# A minibinder for a Burkholderiaceae DUF5753 domain-containing protein

The starting design was a helical minibinder of 90 residues that sat against a DUF5753 domain-containing protein from Burkholderiaceae, mainly through its first and third helices. All structures and binding outcomes described here were computed, and none was measured.

Target sequence: MKPIDYVRDHKTAINGVLARFHVQNPRYIPEVVGEAEVVLLVQPEGQVSYFDVFKMEDALTDELHARVTILTEGGLKGSDRDRILSIAQKV

Starting binder: LNHKPLSEVSEEEAVEFISRVIEHVYEERGITEDELRERLGFIGYHLASRPIYDVFMERYRAAKRGEADSEDEIRELERGIERLIERARQ

In silico complex, binder last:
């Protein structure tokens, strides 16, 4: 996994991609999810489909040159939500 | 996808088509997307669904380059969705 400083160095590019999808508030998640090198928690302004999430992941993977997985606040439920929110770090 | 050549289908239109196919498969099986998420959890559903999207988008892009048959792409997407539904019932 990439460290948080790697993500912070790309903050402008990340915010640029997220703005195209009406998504904001990226946070770094220091947890392994599948094969992701970077895990970001984001806050959509409205409804977002899973396919929009996958498009964001593709765009961010290209920008960061690292495999990115996106989690949404609205998509997290139960114990997963509590765990992820407790370890999230501001970018 | 609906009655026009794949070369004229935008990436956004392809994603909408995938979404409609997935919704149709869920309706035929009597399972909503929310029920699948509940059974697999958000992270589990995300990890199961991403490879289906990857397969379809790779085949869509190959078809845009003139390298693939769109019927095969639809068939593979349907098989991936069926596996997702079956996993959720376990």
């Amino acid at each position: 996994m990439k460290p948080i400083d790697y993500v912070r160095d790309h903050k402008t590019a990340i915010n640029g991609v997220l703005a195209r999808f009406h998504v904001q508030n990226p946070r770094y998640i220091p947890e392994v999810v599948g094969e992701a090198e970077v895990v970001l928690l984001v806050q959509p302004e409205g409804q977002v489909s899973y396919f929009d999430v996958f498009k964001m992941e593709d765009a961010l993977t290209d920008e960061l040159h690292a495999r990115v997985t996106i989690l949404t606040e609205g998509g997290l439920k139960g114990s997963d939500r509590d765990r992820i929110l407790s370890i999230a770090q501001k970018v | 996808l609906n009655h026009k050549p794949l070369s004229e289908v935008s990436e956004e239109e392809a994603v909408e088509f995938i979404s409609r196919v997935i919704e149709h498969v869920y309706e035929e099986r009597g399972i909503t997307e929310d029920e699948l998420r509940e059974r697999l959890g958000f992270i589990g559903y995300h990890l199961a669904s991403r490879p289906i999207y990857d397969v379809f988008m790779e085949r869509y892009r190959a078809a845009k380059r003139g390298e693939a048959d769109s019927e095969d792409e639809i068939r593979e997407l349907e098989r991936g969705i069926e596996r997702l539904i079956e996993r959720a019932r376990q």

On binder helix 1, Val15, Ile18 and Ile22 gathered around target Phe51, while Arg37 of helix 2 leaned on target Tyr50. Along helix 3, Phe42 lay against target Tyr50, Leu71, Gly75 and Leu76, Tyr45 against target Tyr50, and Leu47 against target Gly34. Binder His46, Ser49, Arg50 and Tyr53 surrounded target Phe54. His46 also hydrogen-bonded to target Glu57, and Arg50 formed salt bridges with target Glu57 and Asp58.

Each step edited the reference, meaning the best design up to that point, and was ranked against it.

## Step 1: E33D/R37K/R50Y

E33D/R37K/R50Y was predicted to destabilize the complex severely. In the reference, binder Glu33 grazed target Tyr50, Arg37 rested on that ring, and Arg50 paired with target Glu57 and Asp58. The first two edits shortened side chains while keeping their charges, and the third removed a positive charge. The variant could not be placed reliably on the target, and the step did not separate the three effects.

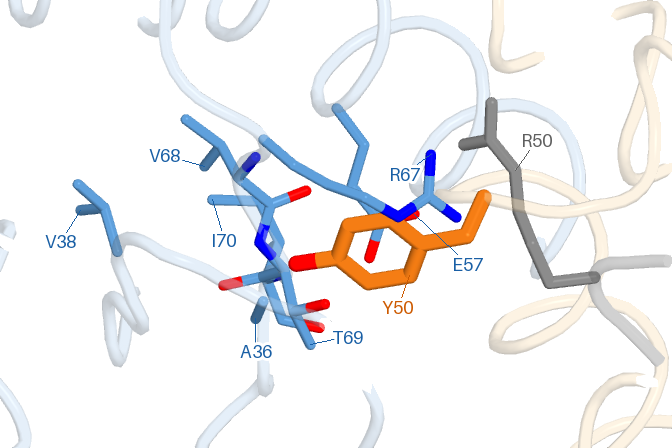
R50Y laid onto the earlier design's pose near target Glu57, Arg67 and Thr69, with the old side chain gray, the new one orange and target residues blue. In every panel, a dashed line is a polar contact in that particular model; some don't hold up in repeat predictions, and the text doesn't count them.

## Step 2: S19Y/R50Y

With S19Y/R50Y, predicted affinity decreased sharply. Binder Ser19, at the very edge of target Phe51, became a bulky aromatic residue, and Arg50 again gave way to a side chain unable to form salt bridges. No trustworthy binding mode emerged. The overlap with step 1 cast suspicion on R50Y without isolating it.

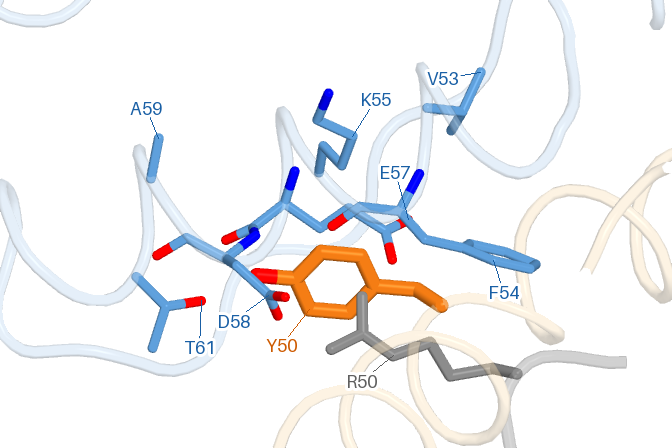
R50Y superimposed on the earlier design's pose, beside target Phe54, Lys55, Glu57 and Asp58.

## Step 3: R50Q

R50Q alone was predicted to be harmful. Besides its salt bridges, binder Arg50 had lain along target Phe54 and hydrogen-bonded to its backbone. Glutamine can still donate hydrogen bonds, but it is shorter and neutral, which probably suited the acidic patch less well. Its own contacts were unknown because the variant's placement was uncertain.

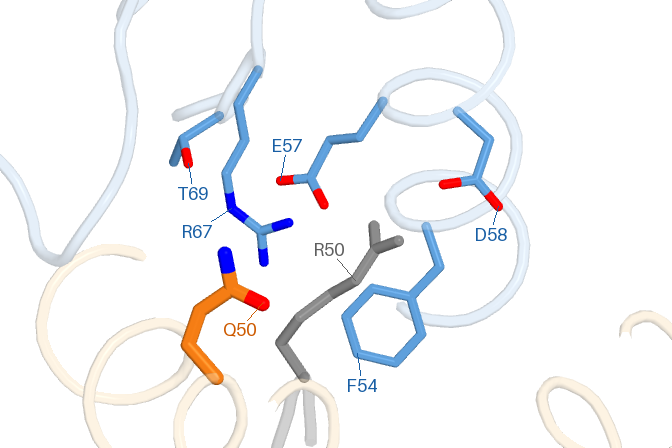
R50Q with target Phe54, Glu57 and Asp58.

## Step 4: R50Y

By itself, R50Y was far inferior by the score. A tyrosine might in principle stack on target Phe54, but the binder found no dependable position once its arginine was gone. This edit was enough to produce a large loss like those of steps 1 and 2, suggesting that a ring could not replace the charge pairing with target Glu57 and Asp58.

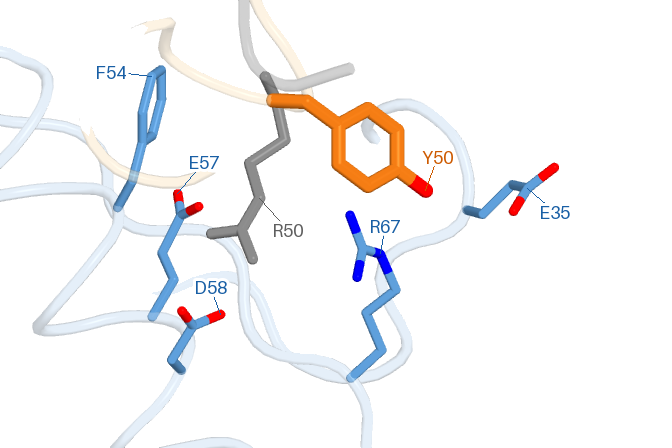
R50Y overlaid on the earlier design's pose, among target Phe54, Glu57, Asp58 and Arg67.

## Step 5: I43M/R50L/Y53E

I43M/R50L/Y53E was predicted to be very harmful. Binder Ile43 had only skimmed target Val33, Leu71, Asp80 and Arg83, whereas Tyr53 had covered target Phe51 and Phe54. The variant gave up the Arg50 charge and put a carboxylate at a position that had faced aromatic rings. Either could have been costly, but with no reliable structure and three simultaneous edits, the loss could not be apportioned.

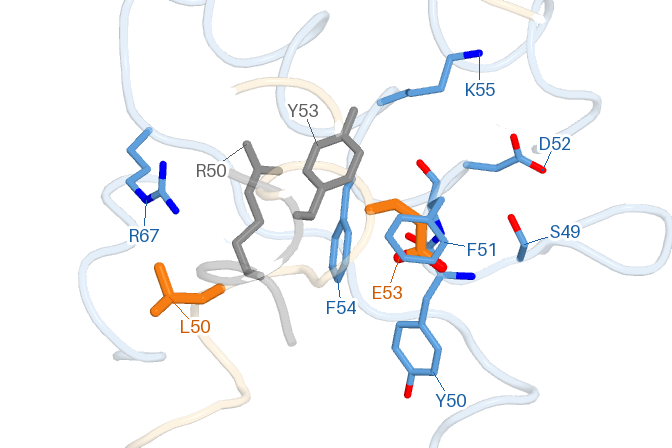
R50L and Y53E set onto the earlier design's pose, with target Tyr50, Phe51, Phe54 and Lys55.

## Step 6: I22V/R50E/Y53F

A large decrease in predicted affinity followed I22V/R50E/Y53F. Binder Ile22 and Tyr53, both neighbours of target Phe51, lost only a methyl group and a hydroxyl, respectively. R50E reversed the charge facing target Glu57 and Asp58, so repulsion was a plausible cause, although the complex could not be modelled with confidence. The starting design remained the reference.

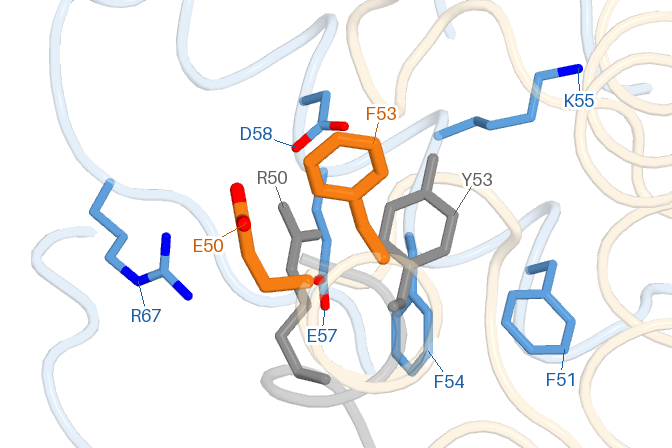
R50E and Y53F mapped onto the earlier design's pose, near target Phe51, Phe54, Glu57 and Asp58.

## Step 7: I22V/F42S

I22V/F42S was predicted to stabilize the complex greatly. Binder Val22 kept the contact with target Phe51. Ser42 gave up the phenylalanine's packing against target Tyr50 and Leu71, stayed against Leu76, and hydrogen-bonded to the backbone of target Gly75 and Lys77. Binder Ser42 and Ile43 also made backbone hydrogen bonds to target Asp80, and Ile43 reached target Ile84.

A small polar residue may have let this end of helix 3 settle closer to the target's exposed backbone, though neither edit was tested alone. Both were carried forward in the new reference.

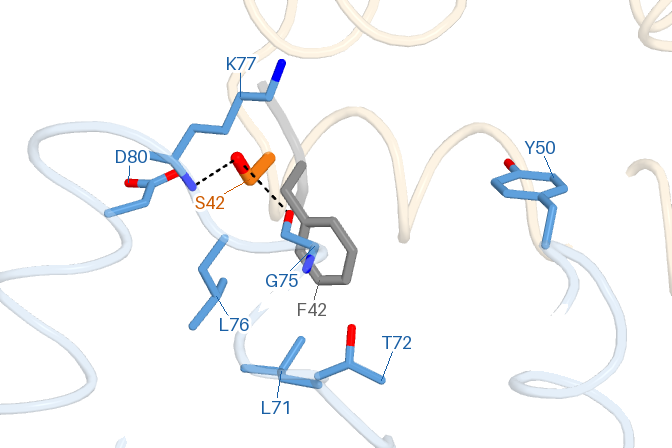
F42S with target Tyr50, Leu71, Gly75, Leu76, Lys77 and Asp80.

## Step 8: I18Q

I18Q was predicted to be harmless but brought no clear gain. Binder Gln18 lay against target Phe51 as isoleucine had, presumably using its methylene groups. The position did not seem to need a branched hydrophobic residue. The reference kept Ile18.

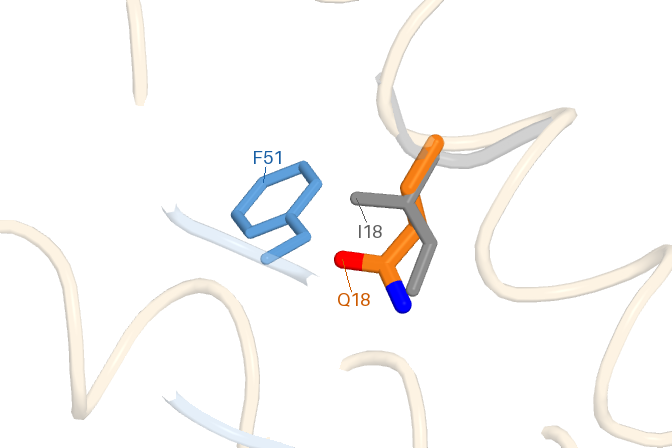
I18Q beside target Phe51.

## Step 9: E11R/Y45F/Y53E

The E11R/Y45F/Y53E variant was much inferior by the score. Binder Glu11 had been in marginal contact with target Lys55, Tyr45 had rested on target Tyr50, and Tyr53 had spanned target Phe51 and Phe54. No convincing bound arrangement remained, even with binder Arg50 intact. As in step 5, a charge at position 53 may have suited the aromatic surface poorly, but an arginine near target Lys55 or the loss of the Tyr45 hydroxyl could also have contributed.

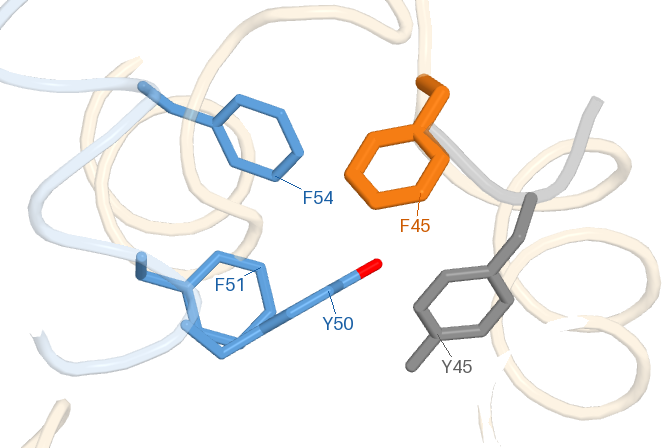
Y45F laid onto the earlier design's pose, with target Tyr50, Phe51 and Phe54.

## Step 10: S49L

Predicted affinity increased greatly with S49L. In the reference, binder Ser49 hydrogen-bonded to target Tyr50 and touched both that residue and Phe54. Leucine surrendered the hydrogen bond but packed against target Tyr50, Phe51 and Phe54 together. Filling the space among these rings was apparently worth more than the polar contact.

Elsewhere, binder Ser19 met target Phe51 and Ile43 met target Leu71, while Arg37 came near the like charge of target Lys77. This variant became the reference.

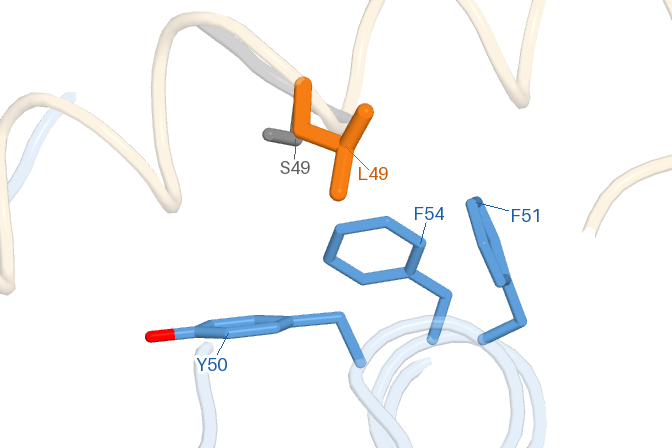
S49L among target Tyr50, Phe51 and Phe54.

## Step 11: I43L

I43L left predicted affinity essentially unchanged. Binder Ile43 had touched target Leu71, Leu76, Asp80 and Ile84, with a backbone hydrogen bond to Asp80. Leucine touched target Val33 and Asp80 and lacked that bond. The thinner contacts did not explain the even result, and Ile43 was retained.

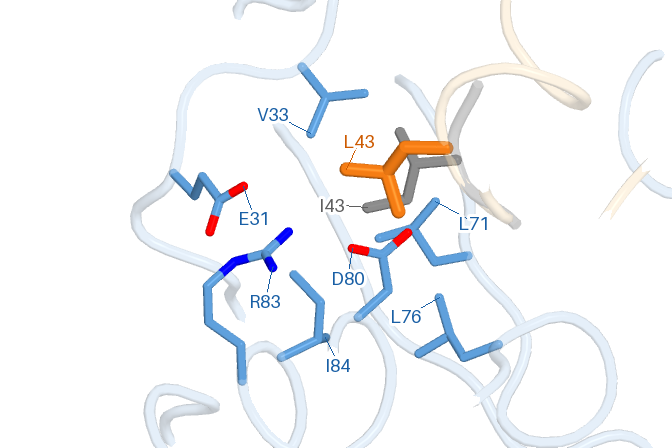
I43L with target Val33, Leu71, Leu76, Asp80 and Ile84.

## Step 12: R37T

R37T was neither superior nor inferior by the score. Threonine removed the binder's positive charge near target Lys77 and packed against that lysine, but lost the contact with target Tyr50. Binder Ser42 gained packing on target Lys77 and a hydrogen bond to Asp80 while losing its bond to the Gly75 backbone. These changes may have cancelled out, and the edit was not kept.

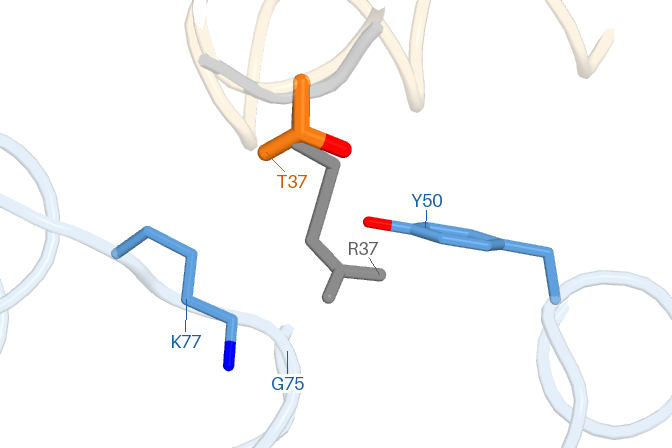
R37T near target Tyr50, Gly75 and Lys77.

## Step 13: R37M/L49I/Y53F

R37M/L49I/Y53F was predicted to destabilize the complex. Binder Met37 shifted to target Lys77 much as threonine had, with the same rearrangement at Ser42, and Phe53 kept the tyrosine's aromatic partners. Binder Ile49, however, held only target Phe54, letting go of Tyr50 and Phe51, and binder Ser19 also left Phe51. Isoleucine branches closer to the backbone than leucine and may have filled the site less well, though that edit was not isolated. The reference stood.

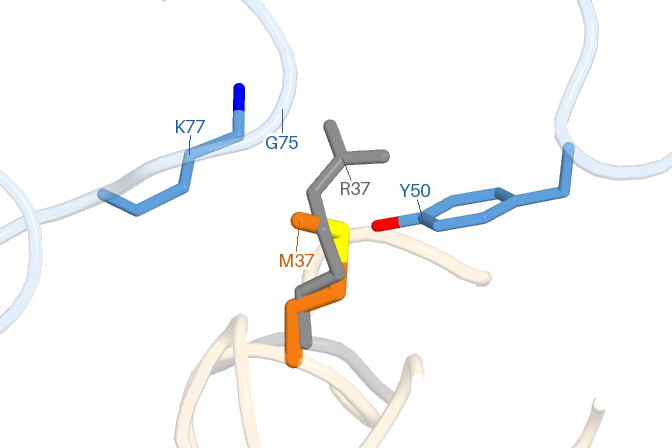
R37M near target Tyr50, Gly75 and Lys77.

## Step 14: V15L/L47D

Predicted affinity decreased with V15L/L47D. Binder Leu15 kept the valine's contact with target Lys55 but lost Phe51, and Asp47 scarcely reached target Val33 and Gly34, where leucine had packed. Binder Ser19 left target Phe51, and Ile43 lost target Leu76 and its backbone bond to Asp80.

A salt bridge appeared between binder Glu11 and target Lys55, as did a hydrogen bond between binder Tyr53 and target Asp58. These seemingly did not make up for the lost packing, and neither edit was kept.

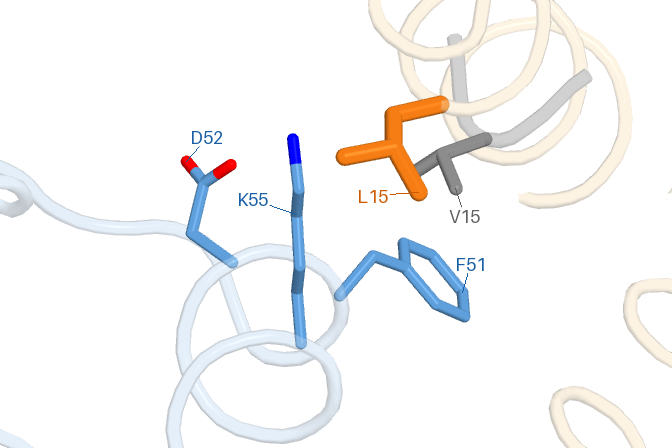
V15L with target Phe51, Asp52 and Lys55.

## Step 15: E33R/R50L

E33R/R50L was predicted to be highly harmful. Binder Arg33 lay on target Tyr50 as the glutamate had, but Leu50 made no lasting contact in place of the arginine's hold on target Phe54, Glu57 and Asp58. Binder Ser42 also lost target Gly75 and Leu76, although Arg37 no longer sat close to the charge of target Lys77. The result fitted the earlier losses at position 50 without excluding a cost from E33R. The reference was unchanged.

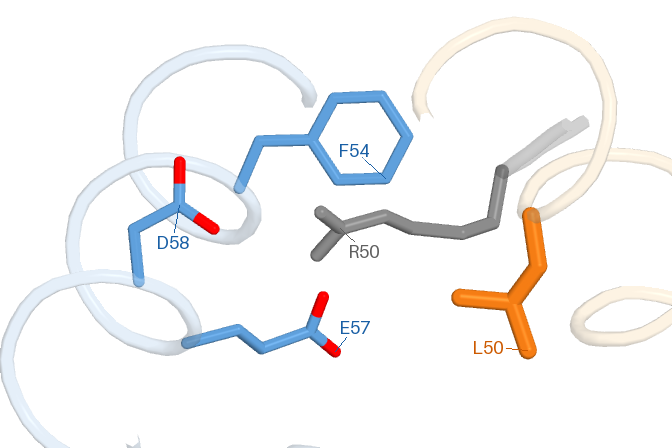
R50L with target Phe54, Glu57 and Asp58.

## Step 16: E12D/I18G/Y45L

E12D/I18G/Y45L was superior by the score. Binder Glu12 had had no consistent partner, whereas Asp12 formed a salt bridge with target Lys55. Gly18 all but lost target Phe51, and Leu45 preserved the packing on target Tyr50.

Binder Ser19 traded target Phe51 for a hydrogen bond to target Ser49, and Arg37 moved from the charge of target Lys77 to a hydrogen bond with the Gly75 backbone. Binder Ser42 gained packing on target Asp80, while Ile43 lost Leu76. Better polar pairing may explain the gain, but no single edit could be credited. All three entered the reference.

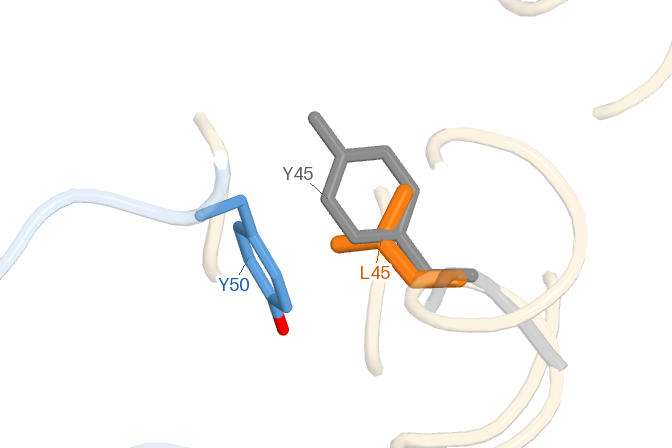
Y45L beside target Tyr50.

## Step 17: V22Y

V22Y was predicted to be neutral. Binder Tyr22 stayed on target Phe51 and added a hydrogen bond to the backbone of target Tyr50. The cost of drawing the hydroxyl out of water may have offset that bond. Val22 was retained.

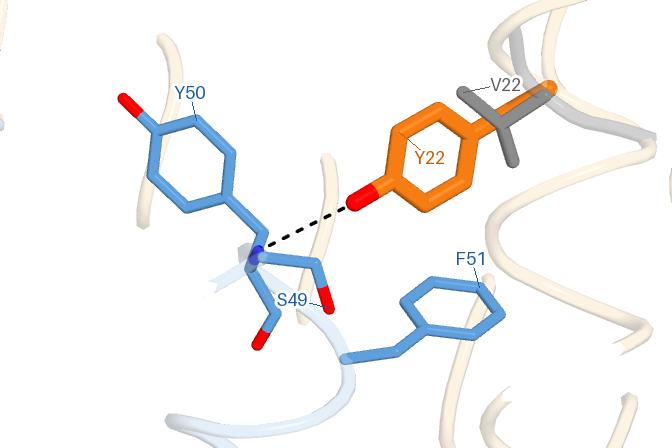
V22Y with target Ser49, Tyr50 and Phe51.

## The top-ranked design: E12D/I18G/I22V/F42S/Y45L/S49L

The variant from step 16 ranked best overall. It was far superior to the starting design by the score, and its interface was predicted with confidence.

Final binder: LNHKPLSEVSEDEAVEFGSRVVEHVYEERGITEDELRERLGSIGLHLALRPIYDVFMERYRAAKRGEADSEDEIRELERGIERLIERARQ

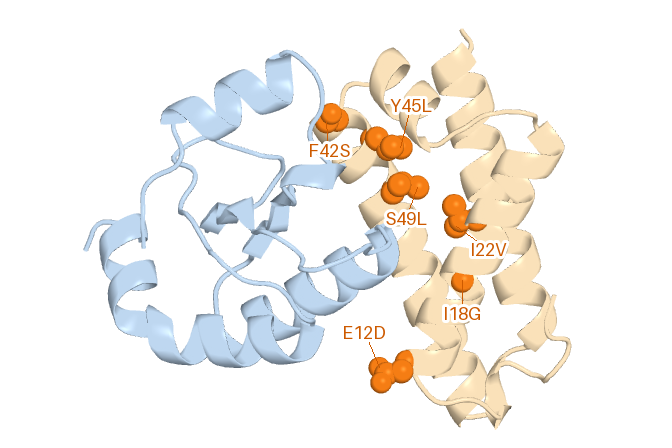
The whole final complex, with the target pale blue, the binder pale orange and side chains that differ from the start as orange spheres.

## What the predictions favored for this target

The predictions favored nonpolar cover for target Tyr50, Phe51 and Phe54, with a positive charge facing the adjacent Glu57 and Asp58. Single edits gave the clearest evidence: leucine at binder position 49 far outranked serine, and arginine at 50 outranked glutamine and tyrosine. Binder Val15, Val22, Leu45, His46, Tyr53, Phe56 and Leu77 added to the cover over the rings, and Leu47 lay on target Val33 and Gly34.

At the edges, the favored design had a small polar serine at binder position 42, against the target stretch from Gly75 to Asp80, and an aspartate at 12, facing target Lys55. Both arrived alongside other edits. Binder positions 18, 22, 37 and 43 each tolerated a single substitution with little predicted effect.

The predictions argued most firmly against replacing binder Arg50, since every variant without it ranked lower. On the weaker evidence of combined edits, they also disfavored acidic residues at binder positions 47 and 53, and substitutions at 15 or 49 that gave up contact with the target's aromatic rings.